Biochemist: The target is the molybdopterin synthase sulfur carrier subunit from Aliicoccus persicus: MKVLLFAGLKQKVGREFIDIPVEQSLEVSALRENIEEIAPTLNGEVYMVAVNENFVRADYRVQKEDTVALIPPVSGG

The starting nanobody, numbered sequentially along its chain, is: QVQLVESGGGLVQAGGSLRLSCAASGSISSDNLVGWYRQAPGKQRELVAAINGDDYRAYADSVKGRFTLSRDNAKNTVYLQMNSLKPEDTAVYYCNVQADRNYWGQGTQVTVSS

The predicted pose of the binder on its target:
Amino acid sequence: MKVLLFAGLKQKVGREFIDIPVEQSLEVSALRENIEEIAPTLNGEVYMVAVNENFVRADYRVQKEDTVALIPPVSGG
Amino acid sequence: QVQLVESGGGLVQAGGSLRLSCAASGSISSDNLVGWYRQAPGKQRELVAAINGDDYRAYADSVKGRFTLSRDNAKNTVYLQMNSLKPEDTAVYYCNVQADRNYWGQGTQVTVSS
Repeated sequence: MKVLLFAGLKQKVGREFIDIPVEQSLEVSALRENIEEIAPTLNGEVYMVAVNENFVRADYRVQKEDTVALIPPVSGG
Repeated sequence: QVQLVESGGGLVQAGGSLRLSCAASGSISSDNLVGWYRQAPGKQRELVAAINGDDYRAYADSVKGRFTLSRDNAKNTVYLQMNSLKPEDTAVYYCNVQADRNYWGQGTQVTVSS
């Protein structure tokens, strides 16, 4: 599964995407754990998960074939 | 320094459409993340749509299928096409660019009457 990185996240990892091995599907909460295990520089970073161009919640189940992106929001203004 | 100016807000009946523009005074790199945020009275500001320069777009669930982002690099402008507007879409809409720092526009009011 290819996970796209945007804005400062791309700079922190030094790559435009991360490959996460996924057999079938998993919840976004588990996906976040796997991402941060592979890319520890993302630990503590605030980001939203977008699946197929839609922001999703932690209990959303991502399929192996889905397009995933990490988008850092600007908090508070 | 980049200045952002939103335009295109206004009063519209439910089911109507508006197109918001975010024009930048300085260059916006294709790697800069552009976002539209909105804030209704008494609510926290929320990210409703984001676009990266190669036309990757993401939307909040509440607007997916109704709002469409686009970008005109020649005009240094990002557009938010808002269709099938609902009273719940009433808010001040802000453009944000995440570049060397965060740049914000002044906001444009969108009011959707029932």

Structural biologist: Every structure and binding effect here is predicted by computation, not measured.

Biochemist: Binder Y56, in CDR2, rests against target L4, F6 and A69. Does Y56K strengthen binding?

Structural biologist: No, predicted binding gets far weaker, and no reliable pose emerges. A charged lysine probably suits this hydrophobic patch poorly. The starting design remains the incumbent, the best so far, on which each step builds.

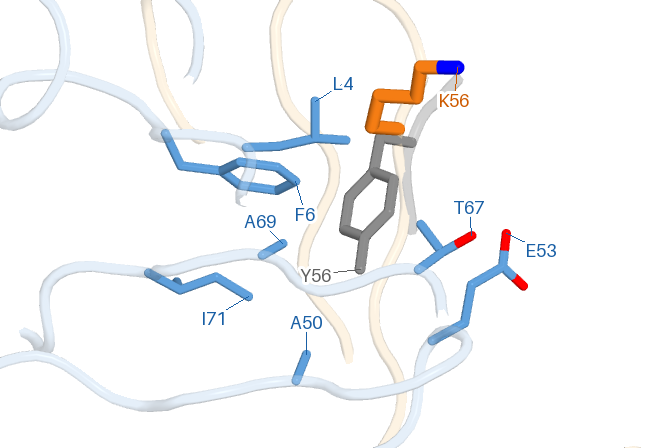
Y56K, with the old side chain gray, the new one orange, and target residues including L4, F6 and A69 blue. These views use one predicted model apiece and draw its polar contacts as dashes; only those that persist from model to model count as bonds in the text.

Biochemist: Binder N52, also in CDR2, touches target F6. Where does N52H+Y56F stand?

Structural biologist: Ahead in the predictions, so it becomes the incumbent. H52 keeps that contact, F56 meets target F6, A69 and I71, and binder L33 gains F6. Shedding the hydroxyl may suit the nonpolar surface, but neither substitution can take sole credit.

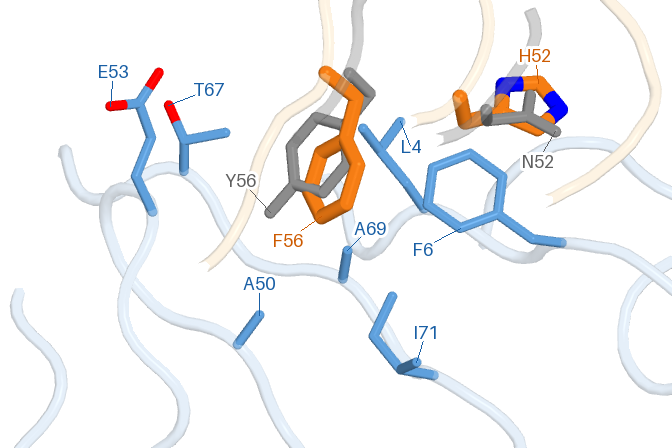
N52H+Y56F beside target L4, F6, A69 and I71.

Biochemist: In CDR2, Y59 makes backbone-to-backbone hydrogen bonds with target E53 and F55. How does Y59W compare with the incumbent?

Structural biologist: It probably matches it, so Y59 stays. Tryptophan keeps those bonds, which need no particular side chain, and leans on E53. Binder K64 and Q98 gain contacts while Y37 loses a hydrogen bond, perhaps evening things out.

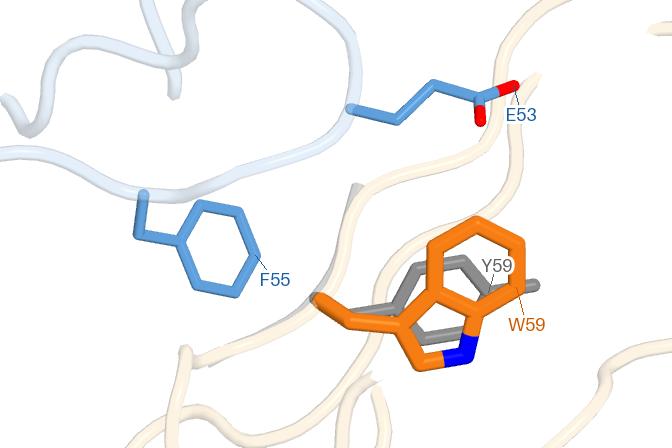
Y59W with target E53 and F55.

Biochemist: Binder A58 sits against target E53 and F55. Q98, in CDR3, touches target A7 and V74 and hydrogen-bonds to the P72 backbone. Could A58R+Q98V weaken the interaction?

Structural biologist: Yes, it is predicted to weaken greatly, with no dependable pose. Arginine may be too bulky there, and valine's side chain cannot hydrogen-bond; either could be responsible.

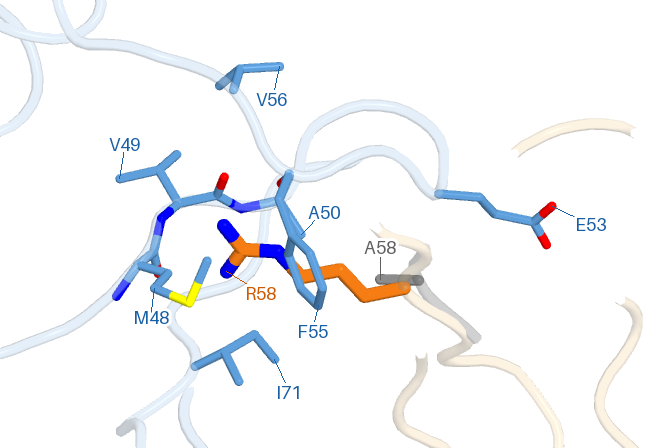
A58R laid onto the earlier design's pose, near target M48, E53 and F55.

Biochemist: L33, in CDR1, contacts target F6 and P72, while N102, in CDR3, contacts target V74. Would L33F+N102D lose grip?

Structural biologist: No, its modelled grip tightens, and both substitutions carry forward. F33 adds target I71, plausibly because the ring covers more hydrophobic surface. D102 keeps V74 and hydrogen-bonds to the side chain and backbone of target S75. Elsewhere, binder A60, K64 and Q98 gain contacts, while some with V74 disappear. This step cannot separate the two contributions.

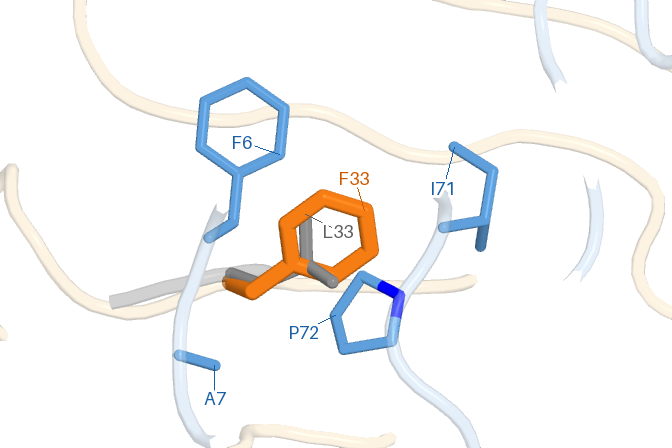
L33F among target F6, A7, I71 and P72.

Biochemist: Given those bonds from binder D102 to target S75, is D102P likely to hurt?

Structural biologist: No, the predicted interaction stays about the same, and D102 is retained. Proline only grazes target V74, which suggests that the S75 bonds are dispensable.

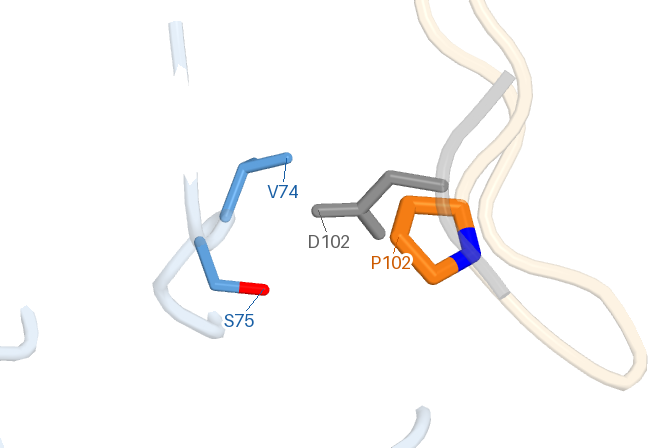
D102P beside target V74 and S75.

Biochemist: R57 in CDR2 hardly reaches target E53, and N96 in CDR3 just brushes target V74. Does R57V+N96H strengthen binding?

Structural biologist: No, computed binding is much weaker. V57 settles against E53 and H96 remains marginal, but binder Q98 loses its bond to the target P72 backbone. That indirect loss may contribute, though I cannot assign it to either substitution.

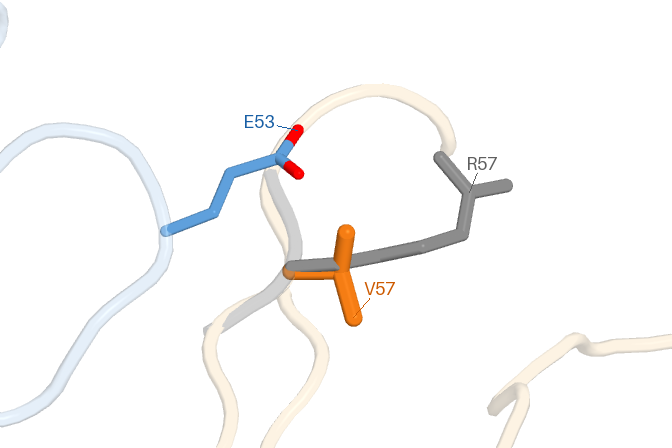
R57V next to target E53.

Biochemist: With binder R57 skimming target E53, and A58 against E53 and F55, where does R57E+A58V stand?

Structural biologist: Far behind the incumbent in predicted binding, without a trustworthy pose. Glutamate might repel E53, and branched valine might crowd the neighbouring backbone pairing.

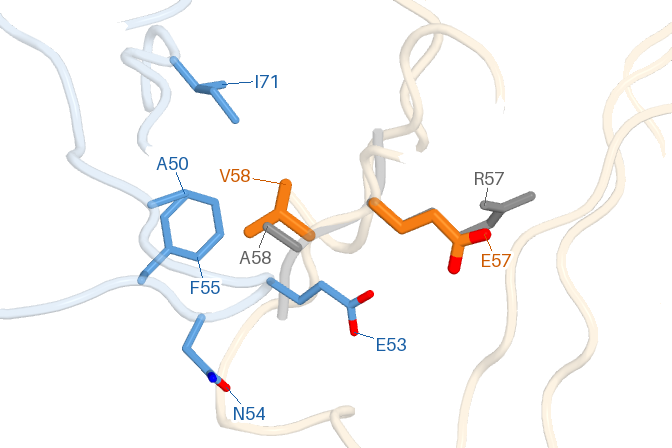
R57E+A58V near target E53, N54 and F55.

Biochemist: How does A58S alone affect the binder at that contact with target E53 and F55?

Structural biologist: It is expected to underperform badly, and the binder can no longer be placed with confidence. Since even an added hydroxyl is costly, I infer a tight, nonpolar site, consistent with the arginine and valine variants.

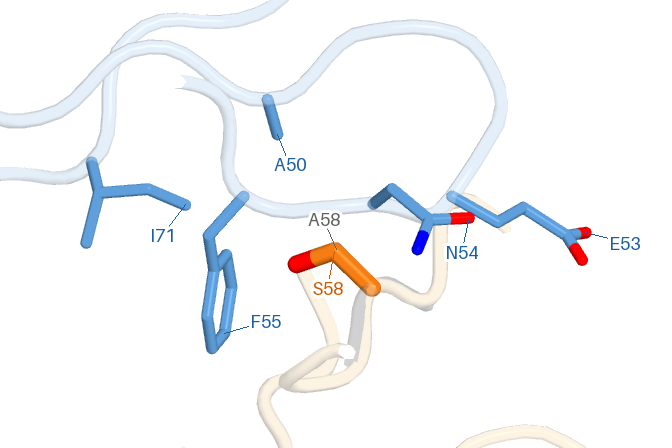
A58S near target A50, E53, F55 and I71.

Biochemist: D31, in CDR1, forms a salt bridge with target K10, and binder Y59 pairs with the target backbone. Could D31R+Y59H weaken the interaction?

Structural biologist: Yes, severely, according to the prediction, which offers no convincing pose. Putting a positive charge opposite K10 is a plausible cause, although histidine may share the blame.

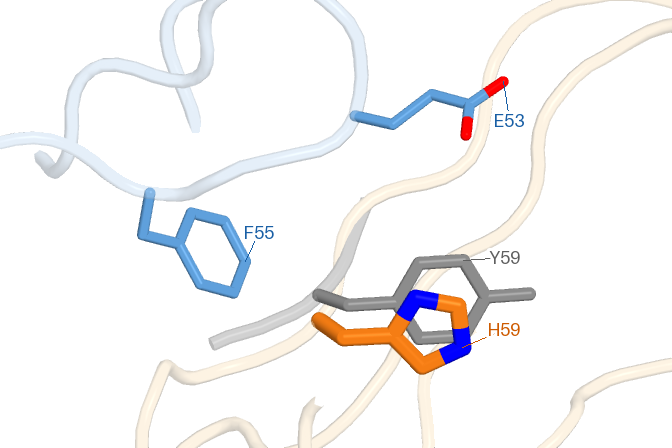
Y59H with target E53 and F55.

Biochemist: Binder F56 covers target F6, A69 and I71, and Y59 bonds to target E53 and F55. Would F56P+Y59R lose grip?

Structural biologist: Yes, its predicted grip loosens sharply, leaving the pose uncertain. Proline removes the aromatic ring and constrains the backbone, which could distort CDR2. Arginine's share is unknown.

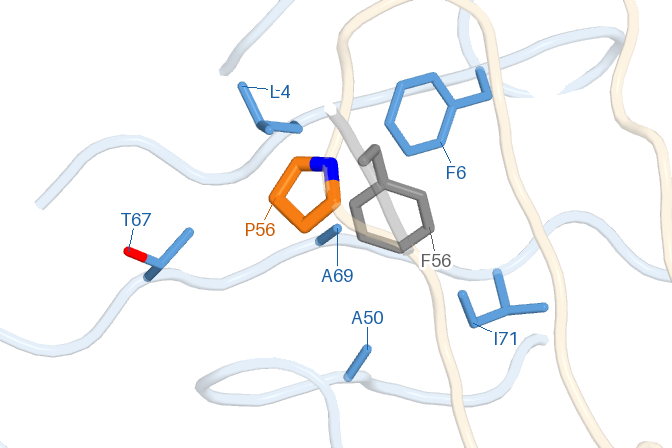
F56P laid onto the earlier design's pose, near target F6, A69 and I71.

Biochemist: Binder Q98 now lies against target A7 and P72, bonding to the latter's backbone. Is Q98R likely to hurt?

Structural biologist: Yes, the computed penalty is large. Yet R98 keeps the hydrogen bond and touches target P72 and V74, though no longer A7. The contacts don't explain so large a drop.

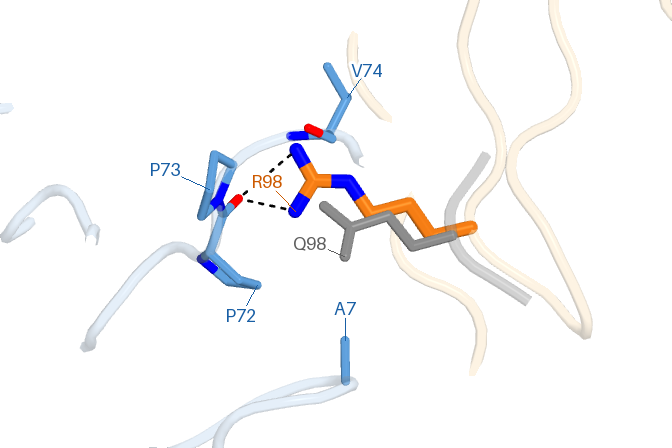
Q98R among target A7, P72, P73 and V74.

Biochemist: Binder F33 spans target F6, I71 and P72, while N96 grazes target V74. Does F33V+N96R strengthen binding?

Structural biologist: No, predicted binding falls steeply. R96 meets V74 and bonds to the target P73 backbone, but V33 retains only F6, and binder A60 and D102 lose packing. The new bond may be unable to offset the lost hydrophobic coverage, or arginine may itself be disruptive.

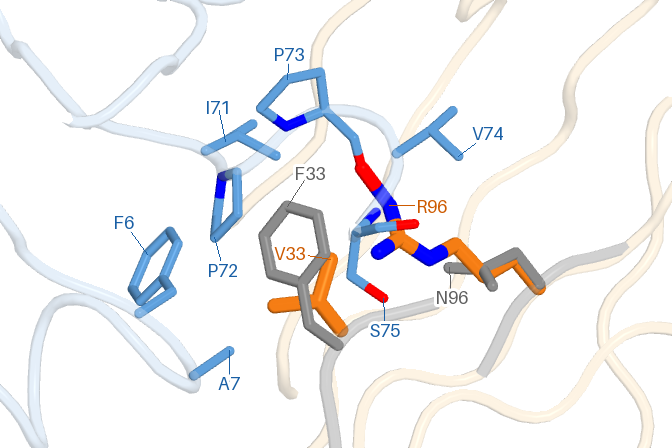
F33V+N96R with target F6, I71, P72, P73 and V74.

Biochemist: Binder F56 sits on target F6, A69 and I71, and D102 holds target V74 and S75. Where does F56Y+D102N stand?

Structural biologist: Far behind, as modelled. Y56 keeps the same partners, N102 scarcely reaches V74, and binder K64 loses its bond to target N54. Because proline was tolerated at 102, I suspect the tyrosine hydroxyl, but this step doesn't isolate it.

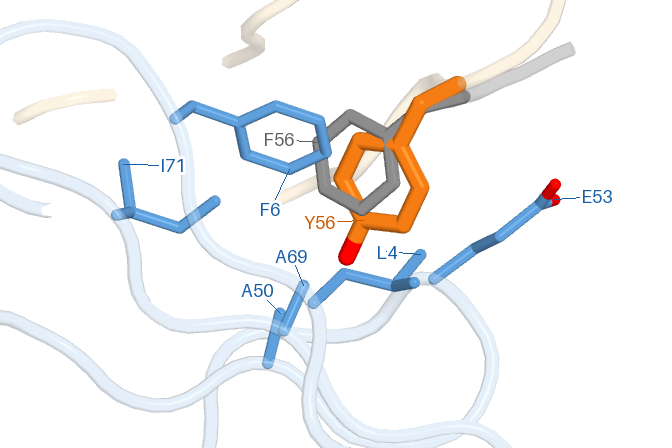
F56Y facing target F6, A69 and I71.

Biochemist: Binder D31 bridges to target K10, and Q98 bonds to the target P72 backbone. How does D31E+Q98L compare with the incumbent?

Structural biologist: It is predicted to underperform by a wide margin. E31 finds no stable contact, and L98 touches target A7 and P72 without the hydrogen bond. Either polar loss could matter; keeping the charge at 31 does not preserve the bridge here.

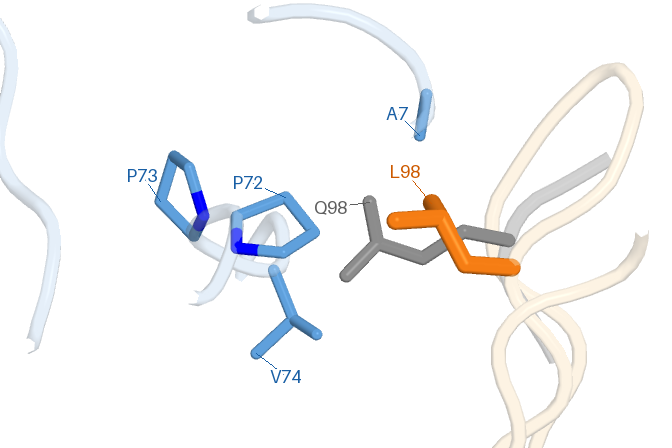
Q98L among target A7, P72, P73 and V74.

Biochemist: Binder Y59 holds target E53 and F55 through its backbone. Could Y59Q weaken the interaction?

Structural biologist: Yes, weakening is predicted. Those bonds survive, but binder K64 loses its contacts with target N52, E53 and N54. A large aromatic at 59 may help organize this region, which would fit tryptophan being tolerated.

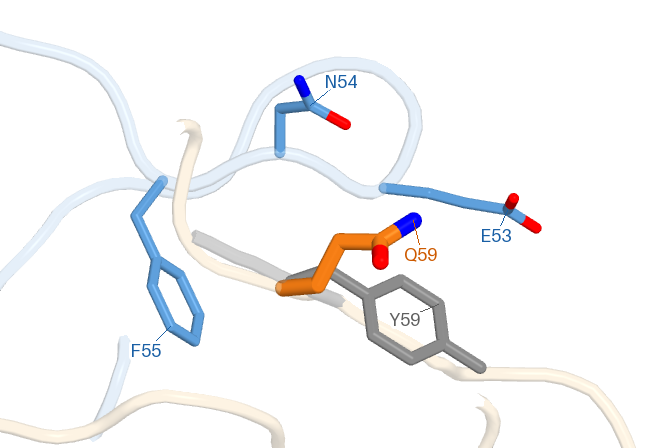
Y59Q beside target E53, N54 and F55.

Biochemist: Binder F33 rests on target F6, I71 and P72, and D102 on target V74 and S75. Would F33R+D102Y lose grip?

Structural biologist: Yes, a much looser grip is expected, with no well-defined pose. Arginine would bring charge onto a hydrophobic surface, although tyrosine's bulk could also interfere.

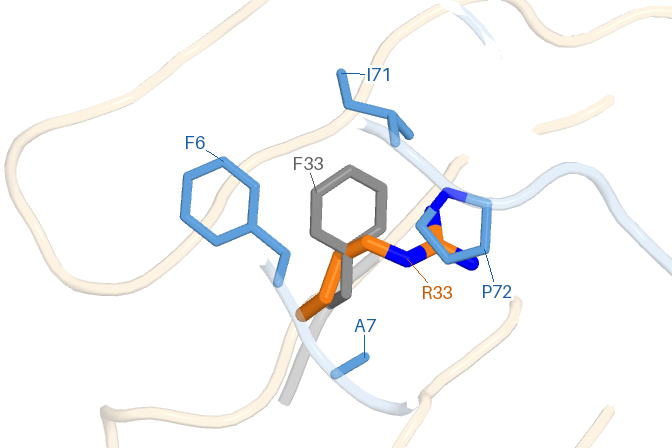
F33R near target F6, A7, I71 and P72.

Biochemist: Binder D102 touches target V74 and hydrogen-bonds to S75. Is D102E likely to hurt?

Structural biologist: No, it is predicted to help, and it becomes the incumbent. E102 keeps those contacts, while binder N96 closes onto V74 and Q98 gains a bond to the target P73 backbone. The extra methylene may let CDR3 settle better along this stretch.

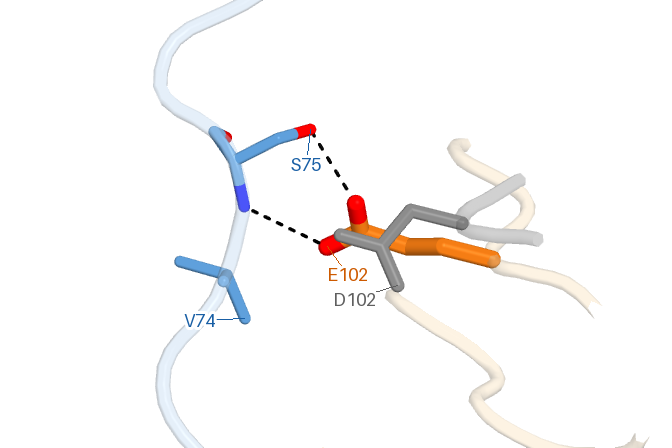
D102E beside target V74 and S75.

Biochemist: Binder F33 contacts target F6, I71 and P72. Does F33L strengthen binding?

Structural biologist: No, modelled binding gets weaker, so F33 stays. Leucine misses I71, binder N96 loses target V74, and binder Q98 loses its bonds to target P72 and P73. This isolates the ring's benefit, which probably combines direct packing with support for the CDR3 contacts.

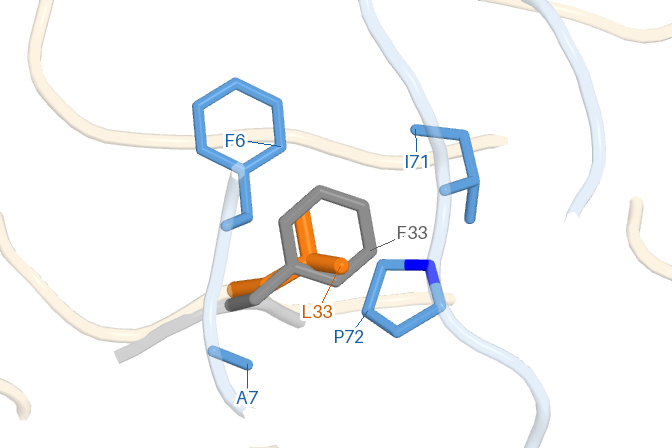
F33L among target F6, A7, I71 and P72.

Biochemist: Which design is best overall?

Structural biologist: The one carrying L33F+N52H+Y56F+N102E. It has a confidently modelled interface and is predicted to bind far better than the start: QVQLVESGGGLVQAGGSLRLSCAASGSISSDNFVGWYRQAPGKQRELVAAIHGDDFRAYADSVKGRFTLSRDNAKNTVYLQMNSLKPEDTAVYYCNVQADREYWGQGTQVTVSS

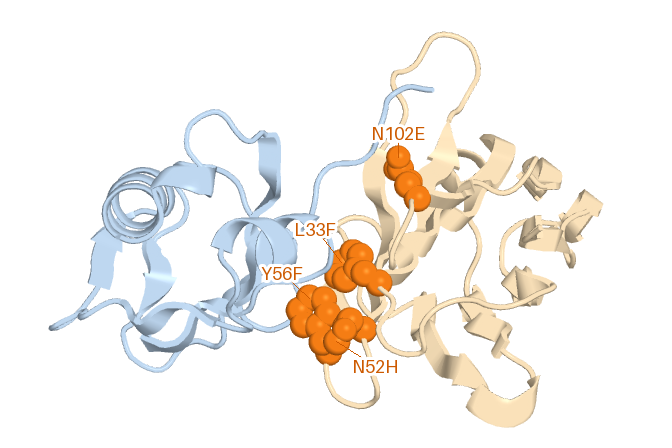
The whole final complex, with the target pale blue, the binder pale orange, and side chains that differ from the start as orange spheres.

Biochemist: What does this target want from a binder?

Structural biologist: The predictions favor phenylalanines at binder 33 and 56, covering the hydrophobic patch around target F6 and I71, with H52 alongside. At target E53 and F55, they favor a small alanine at binder 58 and backbone pairing from a large aromatic residue at 59.

Along target P72 to S75, they favor a neutral hydrogen-bonding glutamine at binder 98 and glutamate at 102, with framework Y37 and W104 against target V74. The best design also keeps binder D31 opposite target K10.

They argue against charge on the hydrophobic patch, anything larger than alanine at 58, arginine at 98, and shrinking the side chains at 33 or 59. Replacing D31 also looks risky, though that evidence comes only from paired substitutions.